Mutating a minibinder against a GreA/GreB C-terminal domain protein

The target was a transcription elongation factor GreA/GreB C-terminal domain-containing protein from Verrucomicrobiota.

Target sequence: MSKSDLVARIIAIIEQELAVASKAALESAEDATDDESRPENKYDTHALETSYVATAQAGYAKDLKAALQAYHNLILPPEPHTGPISMGSLVATLGPNGREQFFIGPAHGGIEIETDSGPVTVLNSKSPLGAQLIGKSLSQNAGDRRILRVD

Starting binder sequence: SEEVIEALIRRVLYGDGFPEYILLKLFLYSIRKEFPRKPSEEEIKRVREKIKEKIREKMKEVVPKELLPKMEEKLEAQLDIVEKQVREAISQ

Predicted complex (target, then binder):
């Protein structure tokens, strides 16, 4: 699987999640509108609670849209890419949980992609673990992980 | 559930941070389940601490030890935001 194929798979997952999140946000907003017909007393907060959740869900959908934009704008480094770990690097490590693979992406870390070389975890460059890896090179350590390969 | 908590933790460790709406839903659900009446300020803080401790227990299982202080800092900051939203949502 090429890095381009990996990115296409990541985009597809985000698109599916966006469709789900957008539908959920719309349904929550419609529920809040329906529930805005007058609370009868001071302790009936259902409409306001629903409105806060709907707003937060809409925010998440907006974040997914921004993530898609980031991946569409992503320029993969030319191959071979063996320099210090950066945006678009595919990294293999050895740590306490064994051998792991990470793709350094601009957004939406934590998803896992099955490949012919095993699973690849998407890792945001600004995440706690991503920050440990960025700038490291082959054979260096990032926390309790040794860097085995950079592509 | 523990599956939801682990997914939240992995989103912070690998990704962009705690999804605010999930944490907000969890918090509001916990309030509604525990209190049949409007909770006091102290009762809201108690629910916050229960949620925090559940997440912290799971973080110890899945987060590298050197990253735990950073993860706890992010958790506290997000809980501050969500607690404020809970207070506003139930104050009416």

All structures and binding outcomes here were computed, and none was measured in an assay.

Carrying Y14H, L28H and I90Y, the binder was predicted to attach to the target far less firmly than the starting design. In the loop after the binder's first helix, His14 kept the backbone hydrogen bonds of Tyr14 but reached target Gly109 in place of Leu129. His28 still lay against target Glu49, while Tyr90 moved from that residue to target Tyr43 and Thr45. Binder Arg11 also lost its salt bridge to target Glu17. Polar histidines may have been poor substitutes for two more hydrophobic side chains, though no single mutation could be blamed. The starting design remained the baseline.

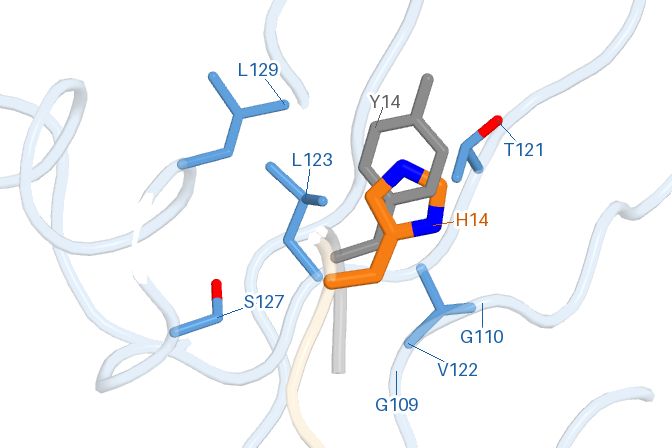
Y14H near target Gly110, Thr121, Leu123 and Leu129, with the old side chain in gray, the new one in orange and target residues in blue. These views use one predicted model apiece and draw its polar contacts as dashes; the discussion ignores those that don't recur across predictions.

Incorporating I90F and Q92M was predicted to leave affinity about the same. At the end of the binder's fourth helix, Phe90 kept the isoleucine's contact with target Glu49 and extended to Tyr43 and Thr45. Gln92 had only grazed target Thr45, and Met92 found no lasting partner. The wider reach of the ring brought no evident benefit in this pairing, and the baseline was kept.

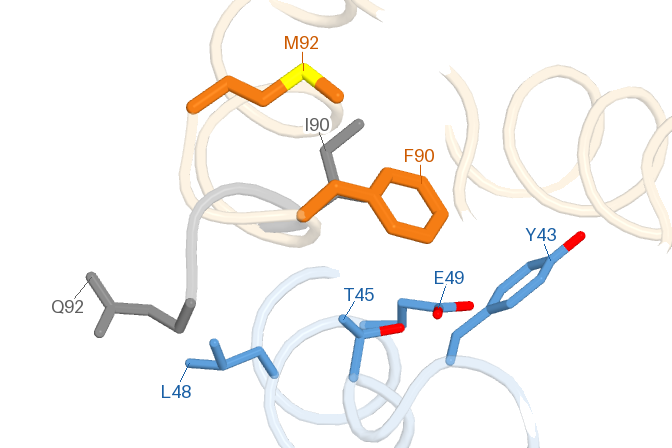
I90F and Q92M with target Tyr43, Thr45, Leu48 and Glu49.

Following R32E and Q92E, the modelled complex showed impaired binding. Arg32, in the binder's second helix, had formed a salt bridge with target Glu49. Glu32 preserved a hydrogen bond to target Thr45 but put a negative charge beside Glu49, a likely source of repulsion. Glu92 settled against target Leu48, while binder Gln85 lost its packing on target Tyr52 and binder Glu88 its hydrogen bond to that ring. Neither mutation was retained.

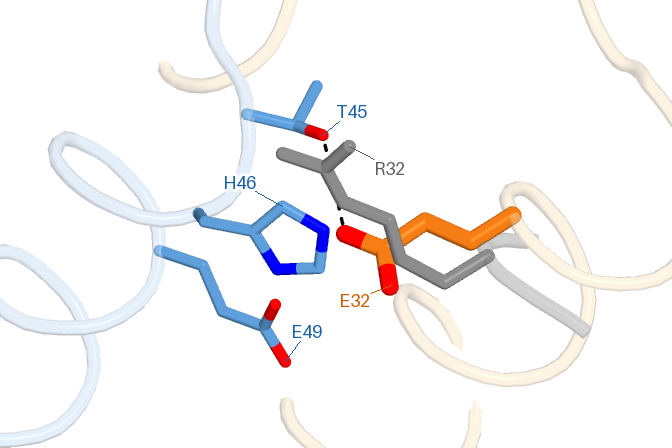
R32E with target Thr45, His46 and Glu49.

Carrying L13F, R32E and E88R, the binder was expected to hold the target much less firmly. Leu13, at the end of the first helix, had made backbone hydrogen bonds to target Ser127 and Leu129, whereas the bulkier Phe13 only rested against Leu129. Glu32 again faced the like charge of target Glu49. Arg88 scarcely reached target Tyr52, to which Glu88 had been hydrogen bonded. The repeated charge reversal was a plausible contributor, but it was not tested alone. The baseline stood.

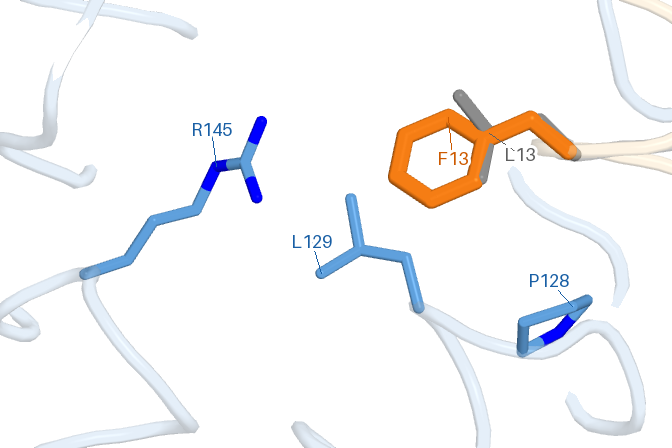
L13F with target Pro128, Leu129 and Arg145.

Incorporating L13I, Y21K and K74L reduced predicted affinity. Ile13 preserved the backbone hydrogen bonds at its position, and Leu74 lay on target Pro128 as Lys74 had. The larger change was in the second helix, where Tyr21 had covered target Ala56, Gln57 and Tyr60. Lys21 instead touched target Val53 and hydrogen bonded to Gln57, and binder Arg11 lost its links to target Glu17 and Tyr60. A flexible, charged chain probably covered this helical face less well than a flat ring. The variant was dropped.

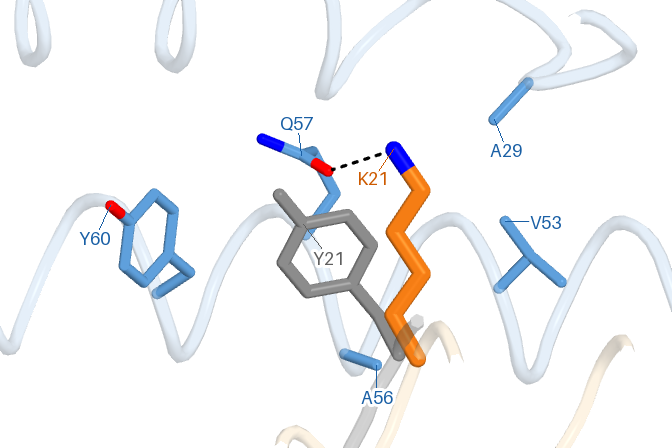
Y21K with target Val53, Ala56, Gln57 and Tyr60.

Following L28F and I90Y, the complex showed improved binding in the prediction. Both original side chains had packed only against target Glu49. Phe28 now also covered target Tyr52 and Val53, a hydrophobic surface suited to an aromatic ring. Tyr90 spread over target Tyr43, Thr45 and Glu49 and hydrogen bonded to the glutamate. Since I90Y had also appeared in the much weaker histidine variant, it evidently did not ensure a gain by itself. This pair became the new baseline.

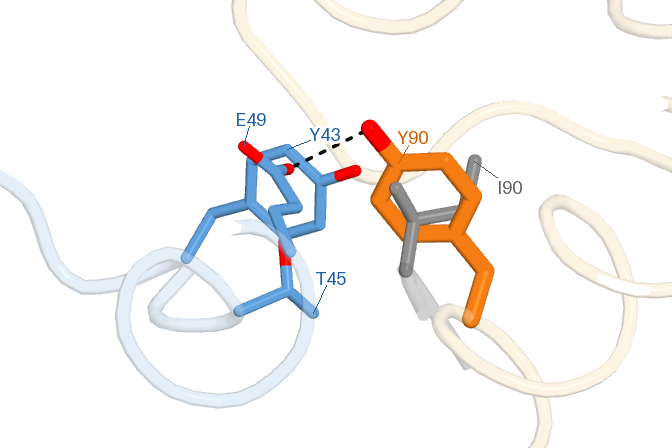
I90Y with target Tyr43, Thr45 and Glu49.

Carrying L13M and P39Q, the binder was predicted to attach about as firmly as the baseline. Met13 maintained the backbone hydrogen bonds to target Ser127 and Leu129, which did not require a leucine side chain. In the loop after the second helix, Gln39 gave up the proline's packing on target Tyr43, and neighboring binder Lys38 lost it too. Those loop contacts seemed dispensable here. The baseline did not change.

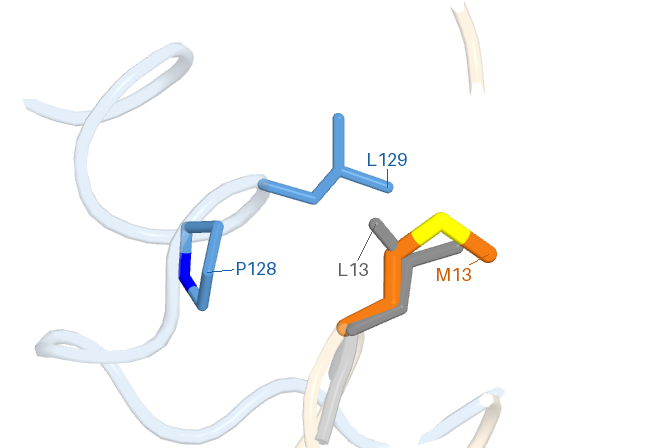
L13M with target Pro128 and Leu129.

Incorporating F28Y and Y90I sharply reduced computed affinity. Tyr28 stayed on target Glu49 and Val53 but no longer touched Tyr52, and binder Leu24 also came off that ring. Back as isoleucine, position 90 made no persistent contact with the target. The loss of the large ring at 90, an ill-suited hydroxyl at 28, or both could have been responsible. Phe28 and Tyr90 stayed in the baseline.

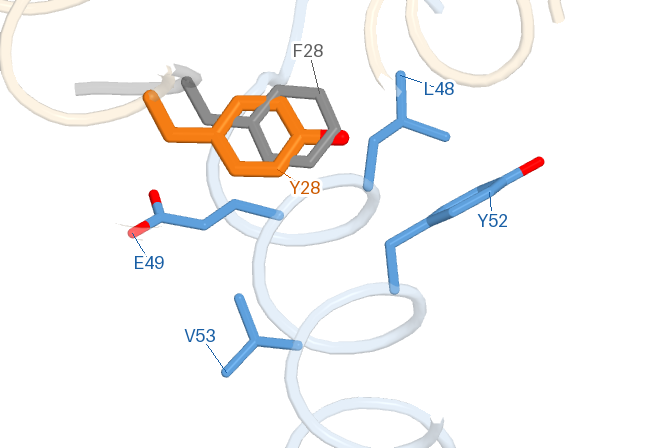
F28Y with target Leu48, Glu49, Tyr52 and Val53.

Following Q85I and Y90F, modelled binding was essentially unchanged. Ile85, in the fourth helix, lay against target Tyr52 as Gln85 had. Phe90 kept target Tyr43 and Thr45 but lost Glu49, including the hydrogen bond, while binder Arg32 picked up target Asn41 and Tyr43. This suggested that the hydroxyl at 90 was not essential. Binder Phe28 also slipped off target Tyr52, so that contact alone was unlikely to explain the preceding variant's drop. The baseline was retained.

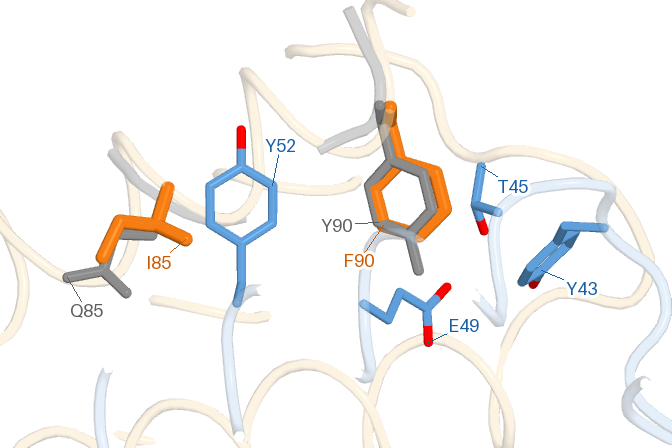
Y90F and Q85I with target Tyr43, Thr45, Glu49 and Tyr52.

Carrying P19D and L67P, the binder was predicted to attach less firmly. Pro19, in the loop before the second helix, had rested on target Tyr60, whereas Asp19 sat close to the like charge of target Asp63. Leu67 had covered target Pro128, Leu129 and Gln132. Pro67 reached none of them and may have distorted the start of the fourth helix. Binder Leu13 and Tyr14 lost their backbone hydrogen bonds to the target's Ser127–Leu129 stretch, while binder Arg10 and Arg11 came against target Gly110. The variant was set aside.

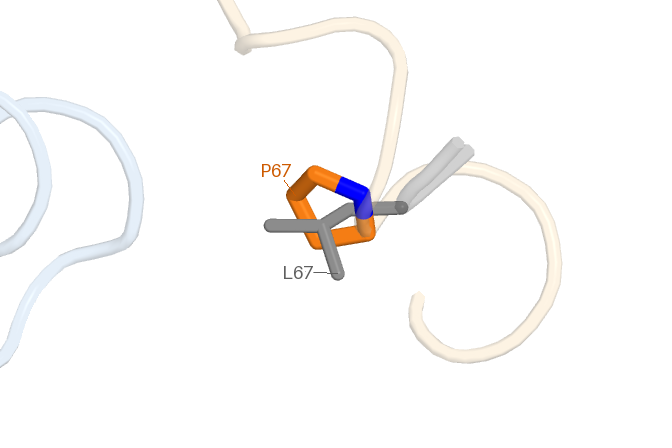
L67P, with the old binder laid onto the new pose and no target residue close enough to be drawn.

Incorporating L13A and D16N lowered expected affinity. Ala13 only brushed target Ser127 and Pro128, without the leucine's backbone hydrogen bonds, and binder Leu67 came away from target Leu129 and Gln132. In the loop, Asn16 hydrogen bonded to target Asn124 just as Asp16 had. Alanine may have been too small to support this part of the interface, although the loss of charge at 16 could also have mattered. The baseline was left as it was.

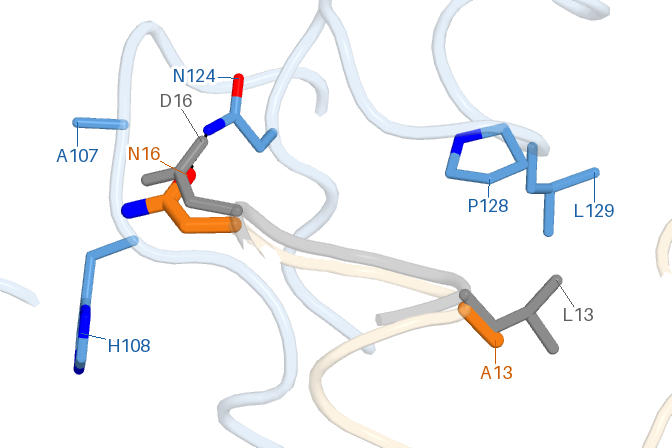
D16N and L13A with target His108, Asn124, Pro128 and Leu129.

Following P19N and K70Q, the complex showed improved predicted binding. Asn19 traded the proline's packing on target Tyr60 for light contact with Tyr60 and Asp63, and Gln70, in the fourth helix, lost the lysine's contact with target Pro128. As in the P19D and L67P variant, binder Leu13 and Tyr14 gave up their bonds to the Ser127–Leu129 stretch, binder Arg10 and Arg11 met target Gly110, and Arg10 also reached target Glu112. That shift therefore accompanied both a loss and a gain. Neutral asparagine presumably suited the neighborhood of Asp63 better than aspartate had, but the contacts did not clearly explain the improvement over proline. Both mutations entered the baseline.

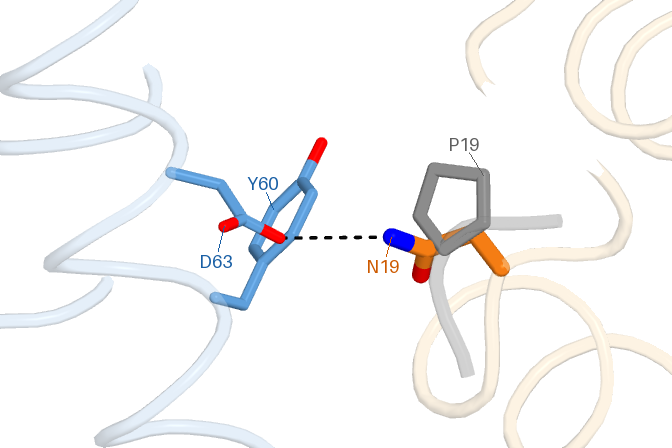
P19N with target Tyr60 and Asp63, the old binder laid onto the new pose.

Carrying E2D, I31A and K38R, the binder was predicted to grip the target more firmly. Positions 2 and 31 had no stable target contact before or after. Arg38 packed against target Tyr43 and Thr45, which Lys38 had not done consistently in the baseline, perhaps because the flat guanidinium group lay well against an aromatic ring. Farther away, binder Arg10, Arg11 and Gly15 gained hydrogen bonds to target Gly110, His108 and Asn124, respectively. The gain could not be assigned to one mutation, and all three were carried forward.

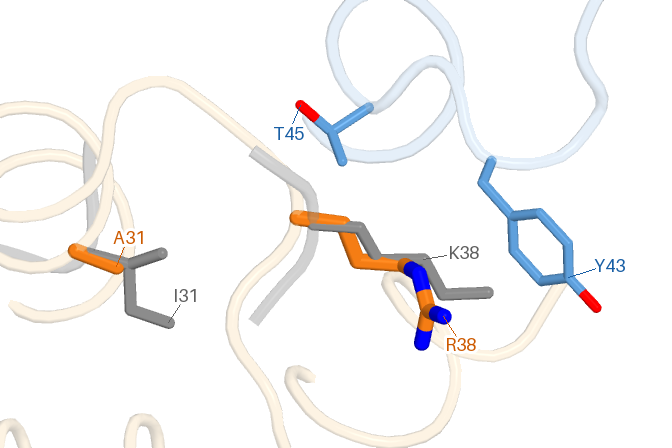
K38R and I31A with target Tyr43 and Thr45.

Incorporating P64G and E88N greatly reduced modelled affinity. Pro64, in the loop before the fourth helix, had packed on target Gln132, while Gly64 merely skimmed target Asp144. Asn88 retained little of the glutamate's contact with target Tyr52. Binder Arg10 and Gly15 also lost their newly gained hydrogen bonds. Replacing rigid proline with flexible glycine may have loosened the binder's seating, though that mutation was not isolated. The baseline was unchanged.

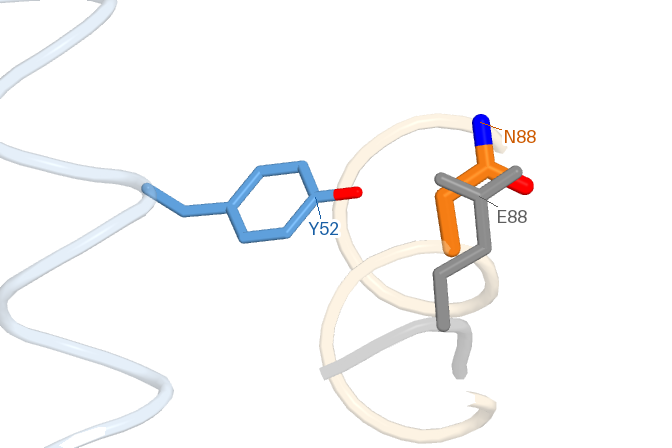
E88N with target Tyr52.

Following G15N and E88R, the computed complex showed improved binding. Gly15 had offered only a backbone hydrogen bond to target Asn124. Asn15 packed against target Gly109 and Asn124 and hydrogen bonded to the Gly109 backbone, a good use of a small amide beside exposed main chain. Binder Tyr14 gained contact with target Gly109, and binder Asp16 with target Lys126. Arg88 hardly touched target Tyr52, as in the much weaker variant that had carried it earlier. The contacts thus pointed to Asn15, without proving it responsible, and both mutations were kept.

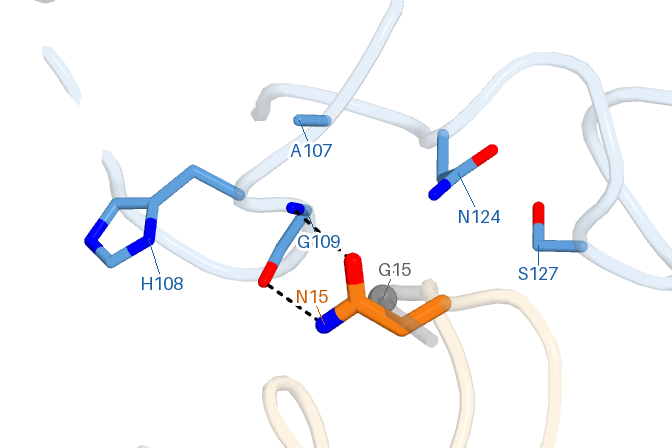
G15N with target His108, Gly109, Asn124 and Ser127.

This variant was the best overall, with a confidently modelled interface and far stronger predicted binding than the starting design. It carried E2D, G15N, P19N, L28F, I31A, K38R, K70Q, E88R and I90Y.

Final binder sequence: SDEVIEALIRRVLYNDGFNEYILLKLFFYSARKEFPRRPSEEEIKRVREKIKEKIREKMKEVVPKELLPQMEEKLEAQLDIVEKQVRRAYSQ

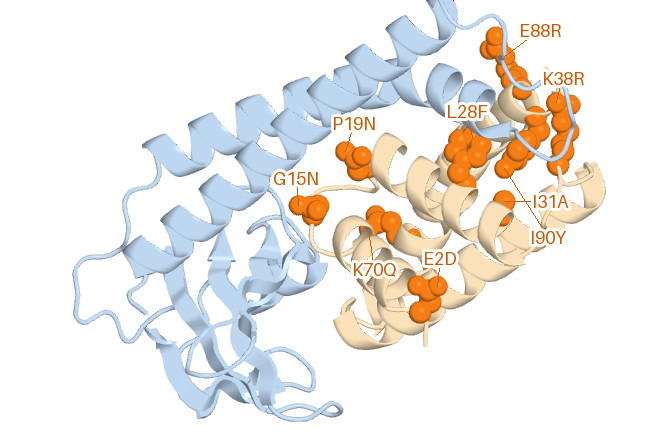
The whole final complex, with the target in pale blue, the binder in pale orange and side chains that differ from the start as orange spheres.

The predictions favored a binder that covered two regions of this target, although every mutation was tested in combination. Along the target helix from Thr45 to Asp63, they favored aromatic side chains: binder Tyr21 over Val53, Ala56, Gln57 and Tyr60, Phe28 over Glu49 and Val53, and tyrosine or phenylalanine at 90 near Thr45. The acidic residues there appeared best matched by positive or neutral partners, with binder Arg32 opposite Glu49 and Asn19 opposite Asp63, to which it was hydrogen bonded in the final model.

Around target Gly109 to Glu112 and Thr121 to Asn124, the predictions favored binder Tyr14 for packing and backbone pairing, and Asn15 for a hydrogen bond to the main chain. Binder Arg10 and Arg11 supplied salt bridges to target Glu112 and Glu17, and binder Val62, Val63 and Pro64 covered the nearby target Pro128, Leu129 and Gln132. Leucine or methionine was tolerated at binder position 13. The changes to avoid, judging from the variants predicted to bind more weakly, were acids at binder positions 19 and 32, loss of the rings at 21 and 90, histidine at 14, polar rings at 28, alanine or phenylalanine at 13, glycine at 64 and proline at 67.